The target is a putative pre-16S rRNA nuclease from bacteria.

Target sequence: MKYLGIDFGLKNLGLAIATTPLVEPLGQKKYQTETEAINYLLRVIKEQKIDGLVFGLPEGRLSGTVKAFAAKLNSLTRLPIFFQDETLSTYEAKAKLIQAHASQKKRRQDHCIAATLILQDYLDSINYV

Starting nanobody, numbered sequentially along the chain and not by an antibody scheme: QVQLQESGGGLVQAGGSLRLSCAASRSISDDGNLNWYRQPPGMQRELVATIDDDGYTDYADSVKGRFTISRDRARNTVYLQMNSLKPEDTGVYYCNAFFREESSPAFETYWGQGTQVTVSS

Modelled complex:
Amino acid sequence: MKYLGIDFGLKNLGLAIATTPLVEPLGQKKYQTETEAINYLLRVIKEQKIDGLVFGLPEGRLSGTVKAFAAKLNSLTRLPIFFQDETLSTYEAKAKLIQAHASQKKRRQDHCIAATLILQDYLDSINYV
Amino acid sequence: QVQLQESGGGLVQAGGSLRLSCAASRSISDDGNLNWYRQPPGMQRELVATIDDDGYTDYADSVKGRFTISRDRARNTVYLQMNSLKPEDTGVYYCNAFFREESSPAFETYWGQGTQVTVSS
Repeated sequence: MKYLGIDFGLKNLGLAIATTPLVEPLGQKKYQTETEAINYLLRVIKEQKIDGLVFGLPEGRLSGTVKAFAAKLNSLTRLPIFFQDETLSTYEAKAKLIQAHASQKKRRQDHCIAATLILQDYLDSINYV
Repeated sequence: QVQLQESGGGLVQAGGSLRLSCAASRSISDDGNLNWYRQPPGMQRELVATIDDDGYTDYADSVKGRFTISRDRARNTVYLQMNSLKPEDTGVYYCNAFFREESSPAFETYWGQGTQVTVSS
């Protein structure tokens, strides 16, 4: 089963992919509208032959927004949606990776890094092999 | 599998109101969303309104201030109150539930059959 990890931000998408237990960053996309984000993801899903979608589920208000977006994507693709709760440990690991990338130039990859962590945590939770 | 049935559609004059209902065949889990979509003639379905398990709501820009989504958990029913209707609101309105069944690790959407809303000028 080929998984796409998605870090869904207000104006940015971070993507990671797994065809094996090794999770790889795939890319990120700035977007202005929901339609732009959906169309981009539909293209990636088709091109990469994705079988399942894993979203990070941040606490609070953004979680409702993430669920609404994921619902629309499920309706268009019929792909199963999985949520990985973004816990304090996930935030701490993300912060360590950002520190390791120290420069402003490396910070622009934060959404890819976040997507990689989300997908890796999900795959570990289901013992993906 | 949950079944969703919409009602309350019909013909209404511009400026009028309608209330749509969507009855679910059983309780929807508290970790999901309930949604209304519409499909205008010759166009793709578009999200109109959403309500989540915490009462968070959101609306398409074209209906903000005119439409209100709500739910009655005791009746397993979601509503769409549509005020100040315009001819551009004409279309088939679909109820949609996004949630995870007890036996599944995955969230999926479930659709009703649709109800026609026609707004005459």

All structures and outcomes here are computed, not measured, so any of them may be mistaken.

Round 1 makes the edit T109Q in the binder's CDR3, and the variant underperforms the starting design in silico. Thr109 rests against the target's Ala71 and Asn74, and hydrogen-bonds to Asn74 through both its backbone and its side chain. Glutamine carries its polar group farther out, which may spoil this short-range fit, but the variant has no reliable pose to confirm it. The starting design remains the parent, the design on which the next edit is made.

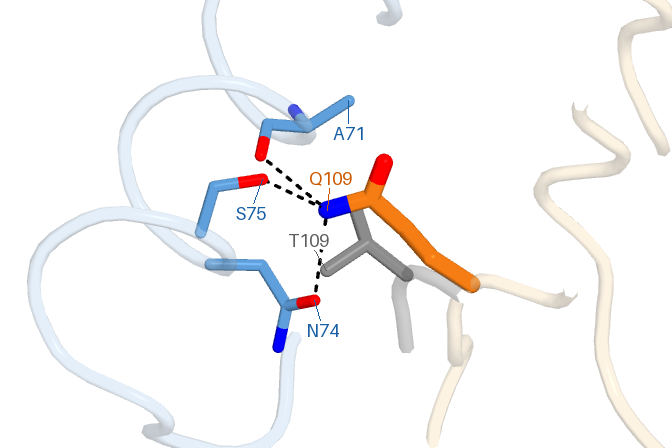
T109Q beside target Ala71, Asn74 and Ser75, with the old side chain in gray, the new one in orange and target residues in blue. Throughout, dashed lines are the polar contacts of just the one model drawn; some don't hold up in repeat predictions, and the text doesn't count them.

Round 2 tries T109D at the same position, an edit predicted to be harmful. Aspartate is nearer to threonine in size, but it is charged and lacks both the methyl group and the donor hydroxyl. Its placement is uncertain, so it is only an inference that target Ala71 and Asn74 favor those features. Thr109 stays.

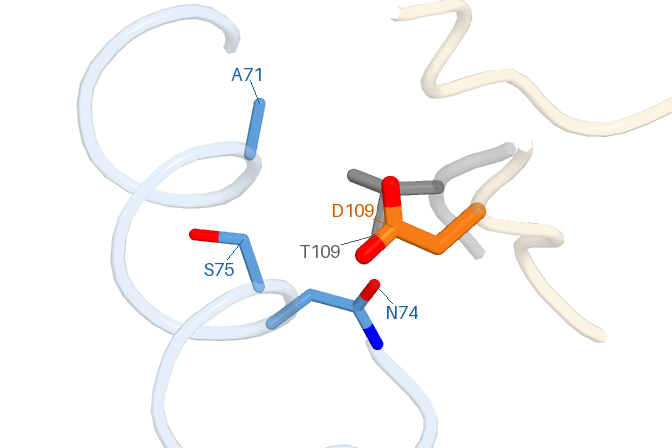
T109D laid onto the parent's pose, with target Ala71, Asn74 and Ser75.

Round 3 combines N33T in CDR1 with P105R, F107W and T109H in CDR3, and the set is predicted to be damaging. In the parent, Asn33 touches target Lys67, Pro105 lies on target Phe82, and Phe107 meets target Ile81 and Phe83 while pairing backbones with Ile81. The variant cannot be placed with confidence. Losing Thr109 is a plausible cause, given the earlier rounds, but no edit is isolated and none is kept.

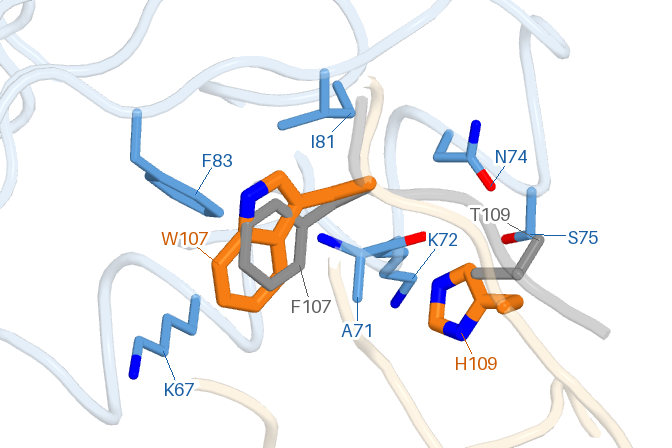
T109H and F107W among target residues including Lys67, Asn74, Ile81 and Phe83.

In round 4, the CDR3 edit F98V underperforms in silico. The binder's Phe98 bridges Ala70 and Ala71 on a target helix and Ile81 and Phe83 on a target strand. Valine is also hydrophobic, but is probably too short to span this patch. No dependable pose emerges, and the parent stands.

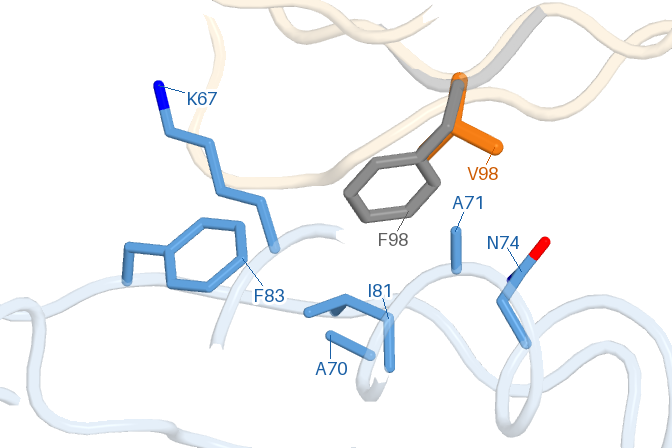
F98V overlaid on the parent's pose, near target Ala70, Ala71, Ile81 and Phe83.

Round 5 brings A106G, also in CDR3, and is predicted to be harmful. Ala106 sits against the target's Pro80 and Phe82, while the glycine variant's contacts are unresolved. Removing the methyl group may cost that packing and loosen the loop just beside its backbone bond to the target strand. Alanine is retained.

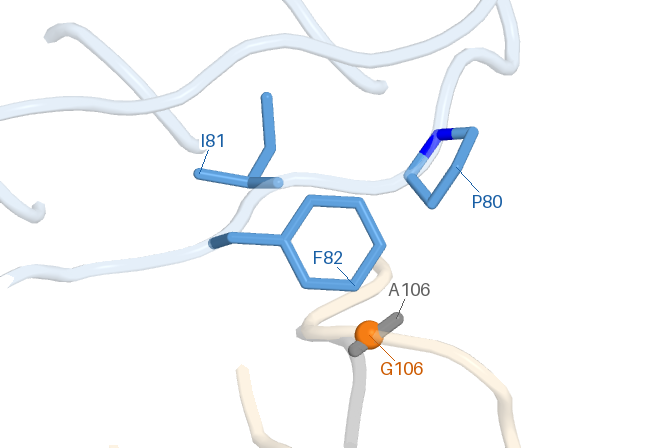
A106G with target Pro80, Ile81 and Phe82.

Round 6 edits all three CDRs with D31T, N33D, D53Q and F98S, and the result underperforms the parent in silico. The first three positions gather around target Lys67: Asp31 hydrogen-bonds to it through the backbone, Asn33 leans on it and Asp53 grazes it. F98S meanwhile takes the ring off the hydrophobic patch. With no trustworthy pose, the effects cannot be separated, and the set is dropped.

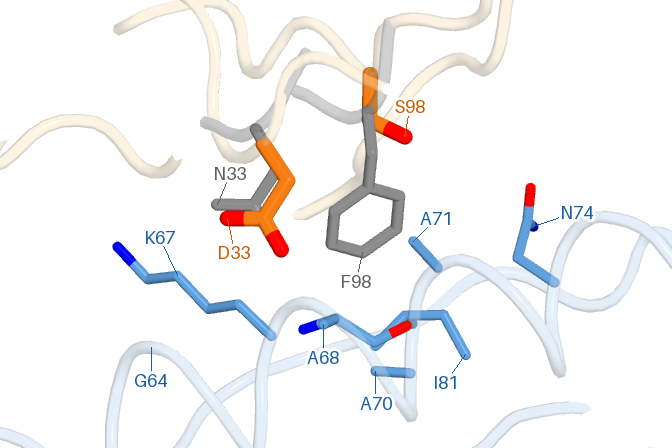
F98S and N33D laid onto the parent's pose, near target Gly64, Lys67, Ala71 and Ile81.

Round 7 tests F98S alone, and it is predicted to be damaging. A small polar serine seems a poor substitute for a ring lying against target Ala70, Ala71, Ile81 and Phe83, though its own position is uncertain. This edit could account for round 6, without clearing the other edits made there. The parent keeps Phe98.

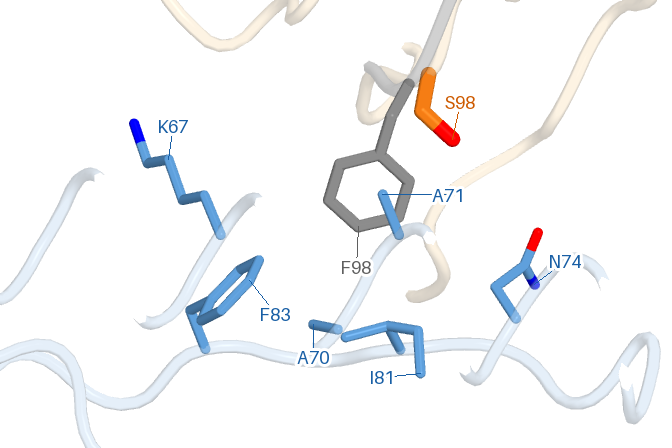
F98S superimposed on the parent's pose, near target Ala70, Ala71, Ile81 and Phe83.

Round 8 moves to CDR2 with Y56D, which underperforms in silico. Tyr56 lies over the target's Arg61 and Gly64 and hydrogen-bonds to its Thr65. Aspartate could in principle pair with the arginine, but no settled pose supports that. The loss of tyrosine's reach and broad surface is a likely cost, and the edit is discarded.

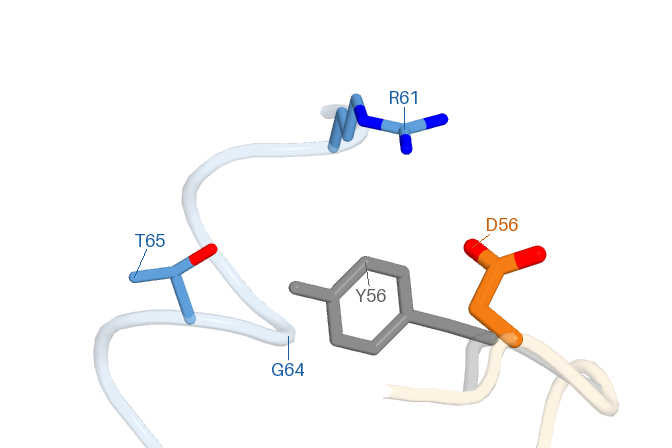
Y56D laid onto the parent's pose, with target Arg61, Gly64 and Thr65.

Round 9 edits all three CDRs with N33V, Y56G, P105R and F107W, and the result outperforms the parent in silico. Trp107 preserves the packing on target Ile81 and Phe83 and the backbone bond to Ile81, and its larger ring also reaches target Lys67. Val33 touches that lysine as asparagine did, and the binder's unchanged Asp53 now forms a salt bridge with it. Elsewhere, Gly56 gives up the tyrosine's contacts, and Arg105 only brushes target Ile81 and Phe82, whereas proline rested on Phe82.

Apolar groups along the lysine's stem and an acid at its tip would plausibly explain the gain, but no single edit can claim it. All four pass into the new parent, including P105R and F107W, which were part of the rejected set in round 3.

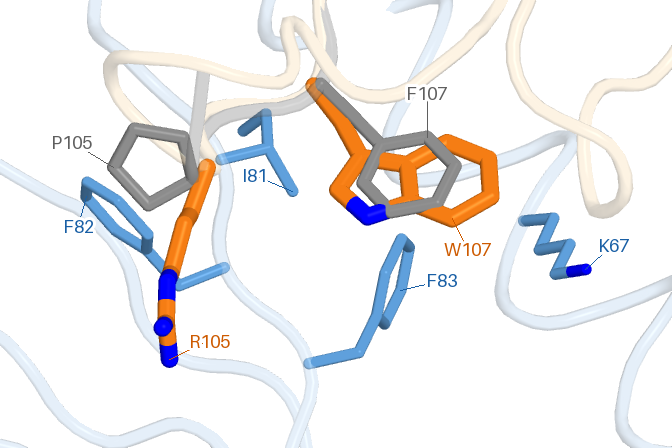
F107W and P105R with target Lys67, Ile81, Phe82 and Phe83.

Round 10 applies F98T to this parent and is predicted to be severely damaging. Phe98 now touches target Lys67 as well as Ala70, Ala71, Ile81 and Phe83. Short, partly polar threonine presumably leaves much of that surface uncovered, and the variant finds no convincing pose. It is not carried forward.

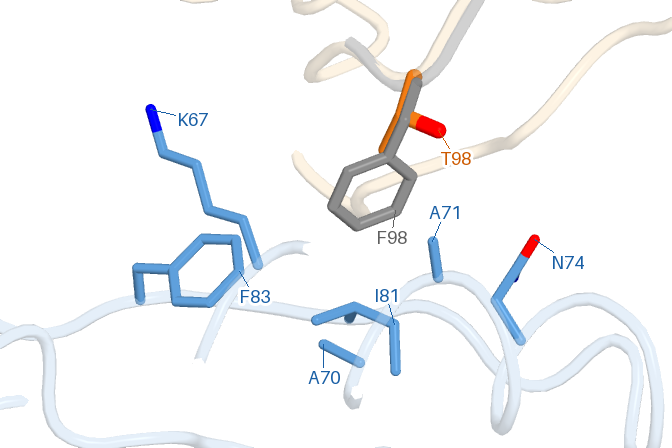
F98T overlaid on the parent's pose, near target Lys67, Ala70, Ile81 and Phe83.

In round 11, the CDR2 edit D52A is predicted to be helpful. Asp52 has no lasting contact with the target, whereas Ala52 just reaches target Gly64. Farther off, binder Phe98 gains contact with target Asn74, binder Arg105 settles against target Phe82 and Ile126, and binder Ala106 loses its packing on target Pro80. Since alanine's own contact is so light, the benefit may come from removing an unpaired charge near the helix and letting the binder reseat. Ala52 joins the parent.

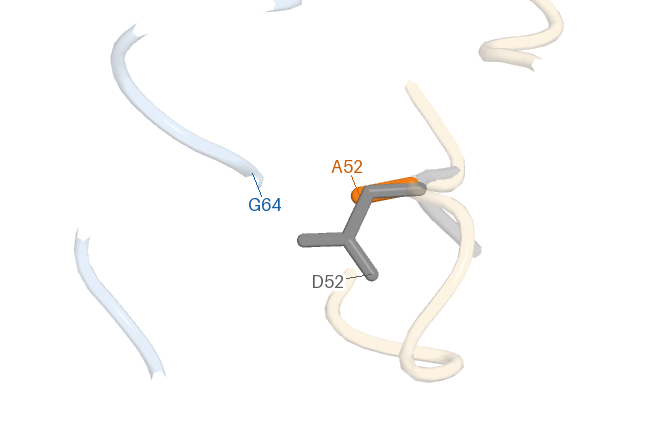
D52A beside target Gly64, with the earlier binder laid onto the new pose.

Round 12 tries F98I, which underperforms by a wide margin in silico. The parent's ring contacts target Lys67, Ala70, Ala71, Asn74, Ile81 and Phe83, while the isoleucine variant cannot be reliably positioned. Isoleucine is strongly hydrophobic, so its shorter, branched shape is the likelier problem. The parent is unchanged.

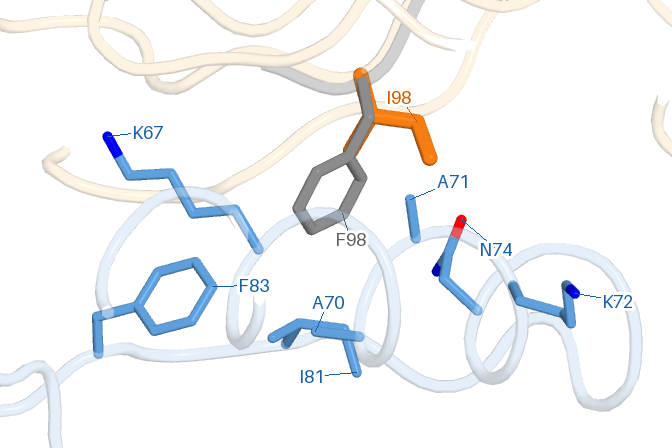
F98I laid onto the parent's pose, near target Ala70, Ala71, Asn74, Ile81 and Phe83.

Round 13 follows with F98L, and this is predicted to be very harmful. Leucine branches farther from the backbone than isoleucine or valine, yet it too yields no clear pose on the patch that Phe98 covers. The site appears to need a flat aromatic ring, perhaps in part to meet target Phe83. Phe98 stays.

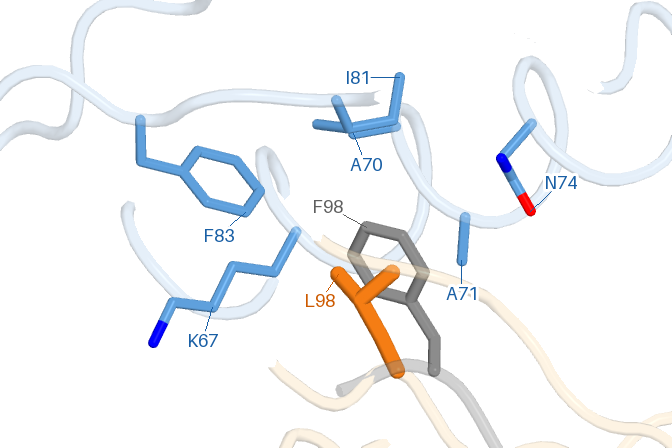
F98L with target Lys67, Ala70, Ala71, Asn74, Ile81 and Phe83.

Round 14 restores the original CDR2 residue with G56Y, an edit predicted to be advantageous. Where glycine makes no stable contact, Tyr56 lies along Gly64, Thr65 and Ala68 of the target helix, whose small residues leave room for a broad ring. The binder's Asp54 also gains a hydrogen bond to the Gly64 backbone, and its Trp107 reaches target Leu62. The edit is kept. It suggests that Y56G was a cost carried by its companions in round 9, although D52A has since changed the surroundings.

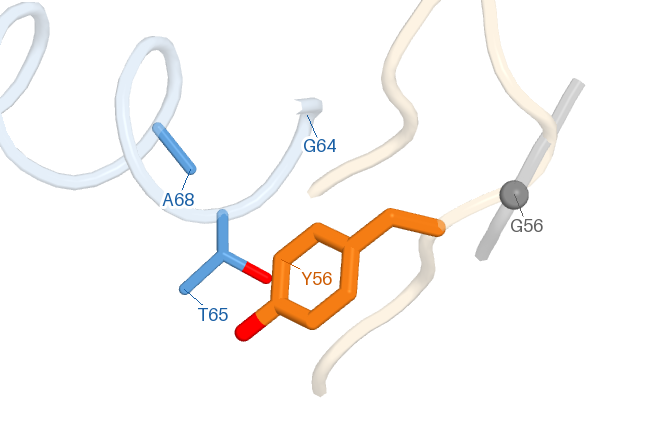
G56Y with target Gly64, Thr65 and Ala68.

Round 15 makes D53G in CDR2, and the variant outperforms the parent in silico. The salt bridge from Asp53 to target Lys67 disappears, and Gly53 makes no persistent contact. The binder's Asp31 takes over, exchanging its backbone hydrogen bond to Lys67 for a salt bridge. Packing is lost between binder Trp107 and target Leu62, and between binder Thr109 and target Asn74. These contacts do not clearly explain the gain; Asp31 may be the better-placed partner, or glycine may relax the loop. This variant becomes the parent.

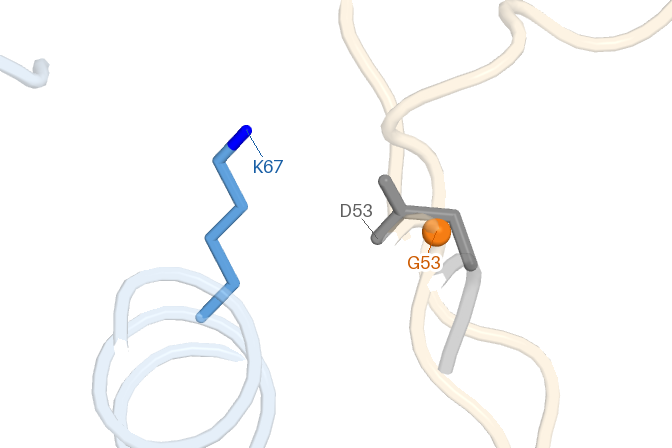
D53G beside target Lys67.

In round 16, the CDR3 edit R105M is predicted to be tolerated, leaving the design about level with the parent. Methionine lies against target Phe82 and Ile126 just as arginine does. This implies that the long apolar part of the side chain matters more here than the charge. With nothing gained, Arg105 remains.

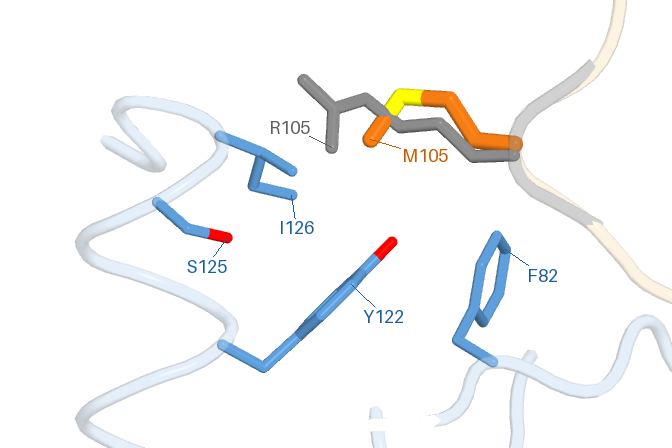
R105M with target Phe82, Tyr122, Ser125 and Ile126.

Round 17 repeats F98I on the current parent, where it is again predicted to be highly damaging. Phe98 covers target Ala70, Ala71, Asn74, Ile81 and Phe83, and with isoleucine the binding pose is once more in doubt. The revised CDR2 evidently does not compensate for the missing ring, and the edit is rejected.

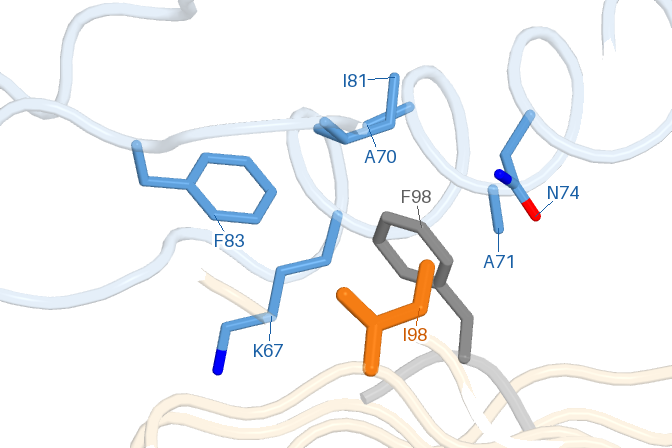
F98I with target Lys67, Ala70, Ala71, Asn74, Ile81 and Phe83.

Round 18 tests F98Y, which greatly underperforms in silico. Tyr98 still meets target Ala70, Ala71, Asn74 and Phe83, but both it and the binder's Trp107 lose their packing against target Ile81. The added hydroxyl probably fits poorly in this apolar space and displaces both rings. Aromatic character alone seems insufficient, and Phe98 is retained.

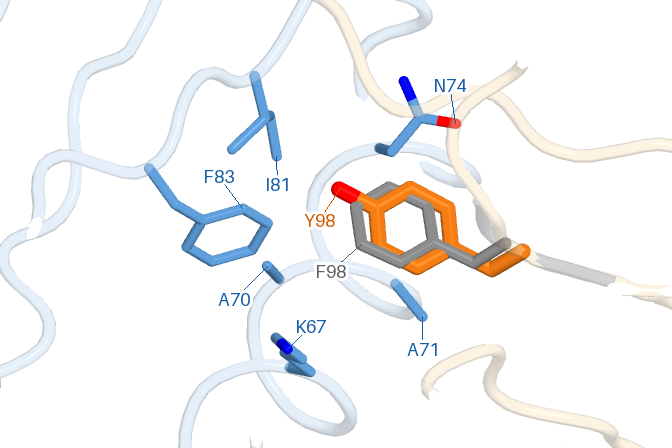
F98Y with target Lys67, Ala70, Ala71, Asn74, Ile81 and Phe83.

The best design is the one from round 15, which far outperforms the start in silico. It carries N33V, D52A, D53G, P105R and F107W, with Tyr56 back in place.

Final sequence: QVQLQESGGGLVQAGGSLRLSCAASRSISDDGVLNWYRQPPGMQRELVATIAGDGYTDYADSVKGRFTISRDRARNTVYLQMNSLKPEDTGVYYCNAFFREESSRAWETYWGQGTQVTVSS

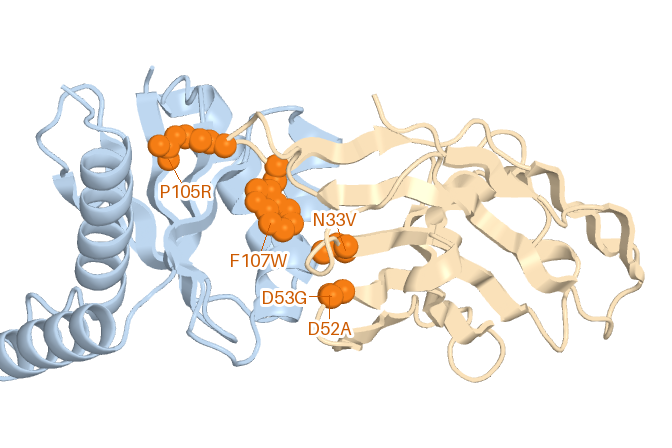
The whole final complex, with the target in pale blue, the binder in pale orange and side chains that differ from the start as orange spheres.

The predictions favor a binder whose CDR3 covers the apolar patch between the target's helix and strand. Phenylalanine at binder position 98 is the clearest preference, since valine, isoleucine, leucine, serine, threonine and tyrosine all underperform. Beside it, an aromatic residue at 107 covers target Ile81 and Phe83 and pairs backbones with Ile81; tryptophan serves in the best design, though it is never tested alone. Alanine is preferred to glycine at 106, against target Pro80 and Phe82. Threonine is preferred to glutamine or aspartate at 109, where it hydrogen-bonds to target Asn74. Position 105 accepts either arginine or methionine along target Phe82 and Ile126.

Along the target helix, the favored binder places Tyr56 over Gly64, Thr65 and Ala68, with a small, uncharged Ala52 against Gly64 and Asp54 bonded to that glycine's backbone. The binder's Val33 covers target Lys67, Ala68 and Ala71, and its framework Leu47 rests on target Lys72. Target Lys67 pairs with binder Asp31, and glycine does better than another acid at 53. The changes to avoid, on these predictions, are aspartate at 52, 53, 56 or 109, glycine at 56 or 106, and above all the replacement of Phe98.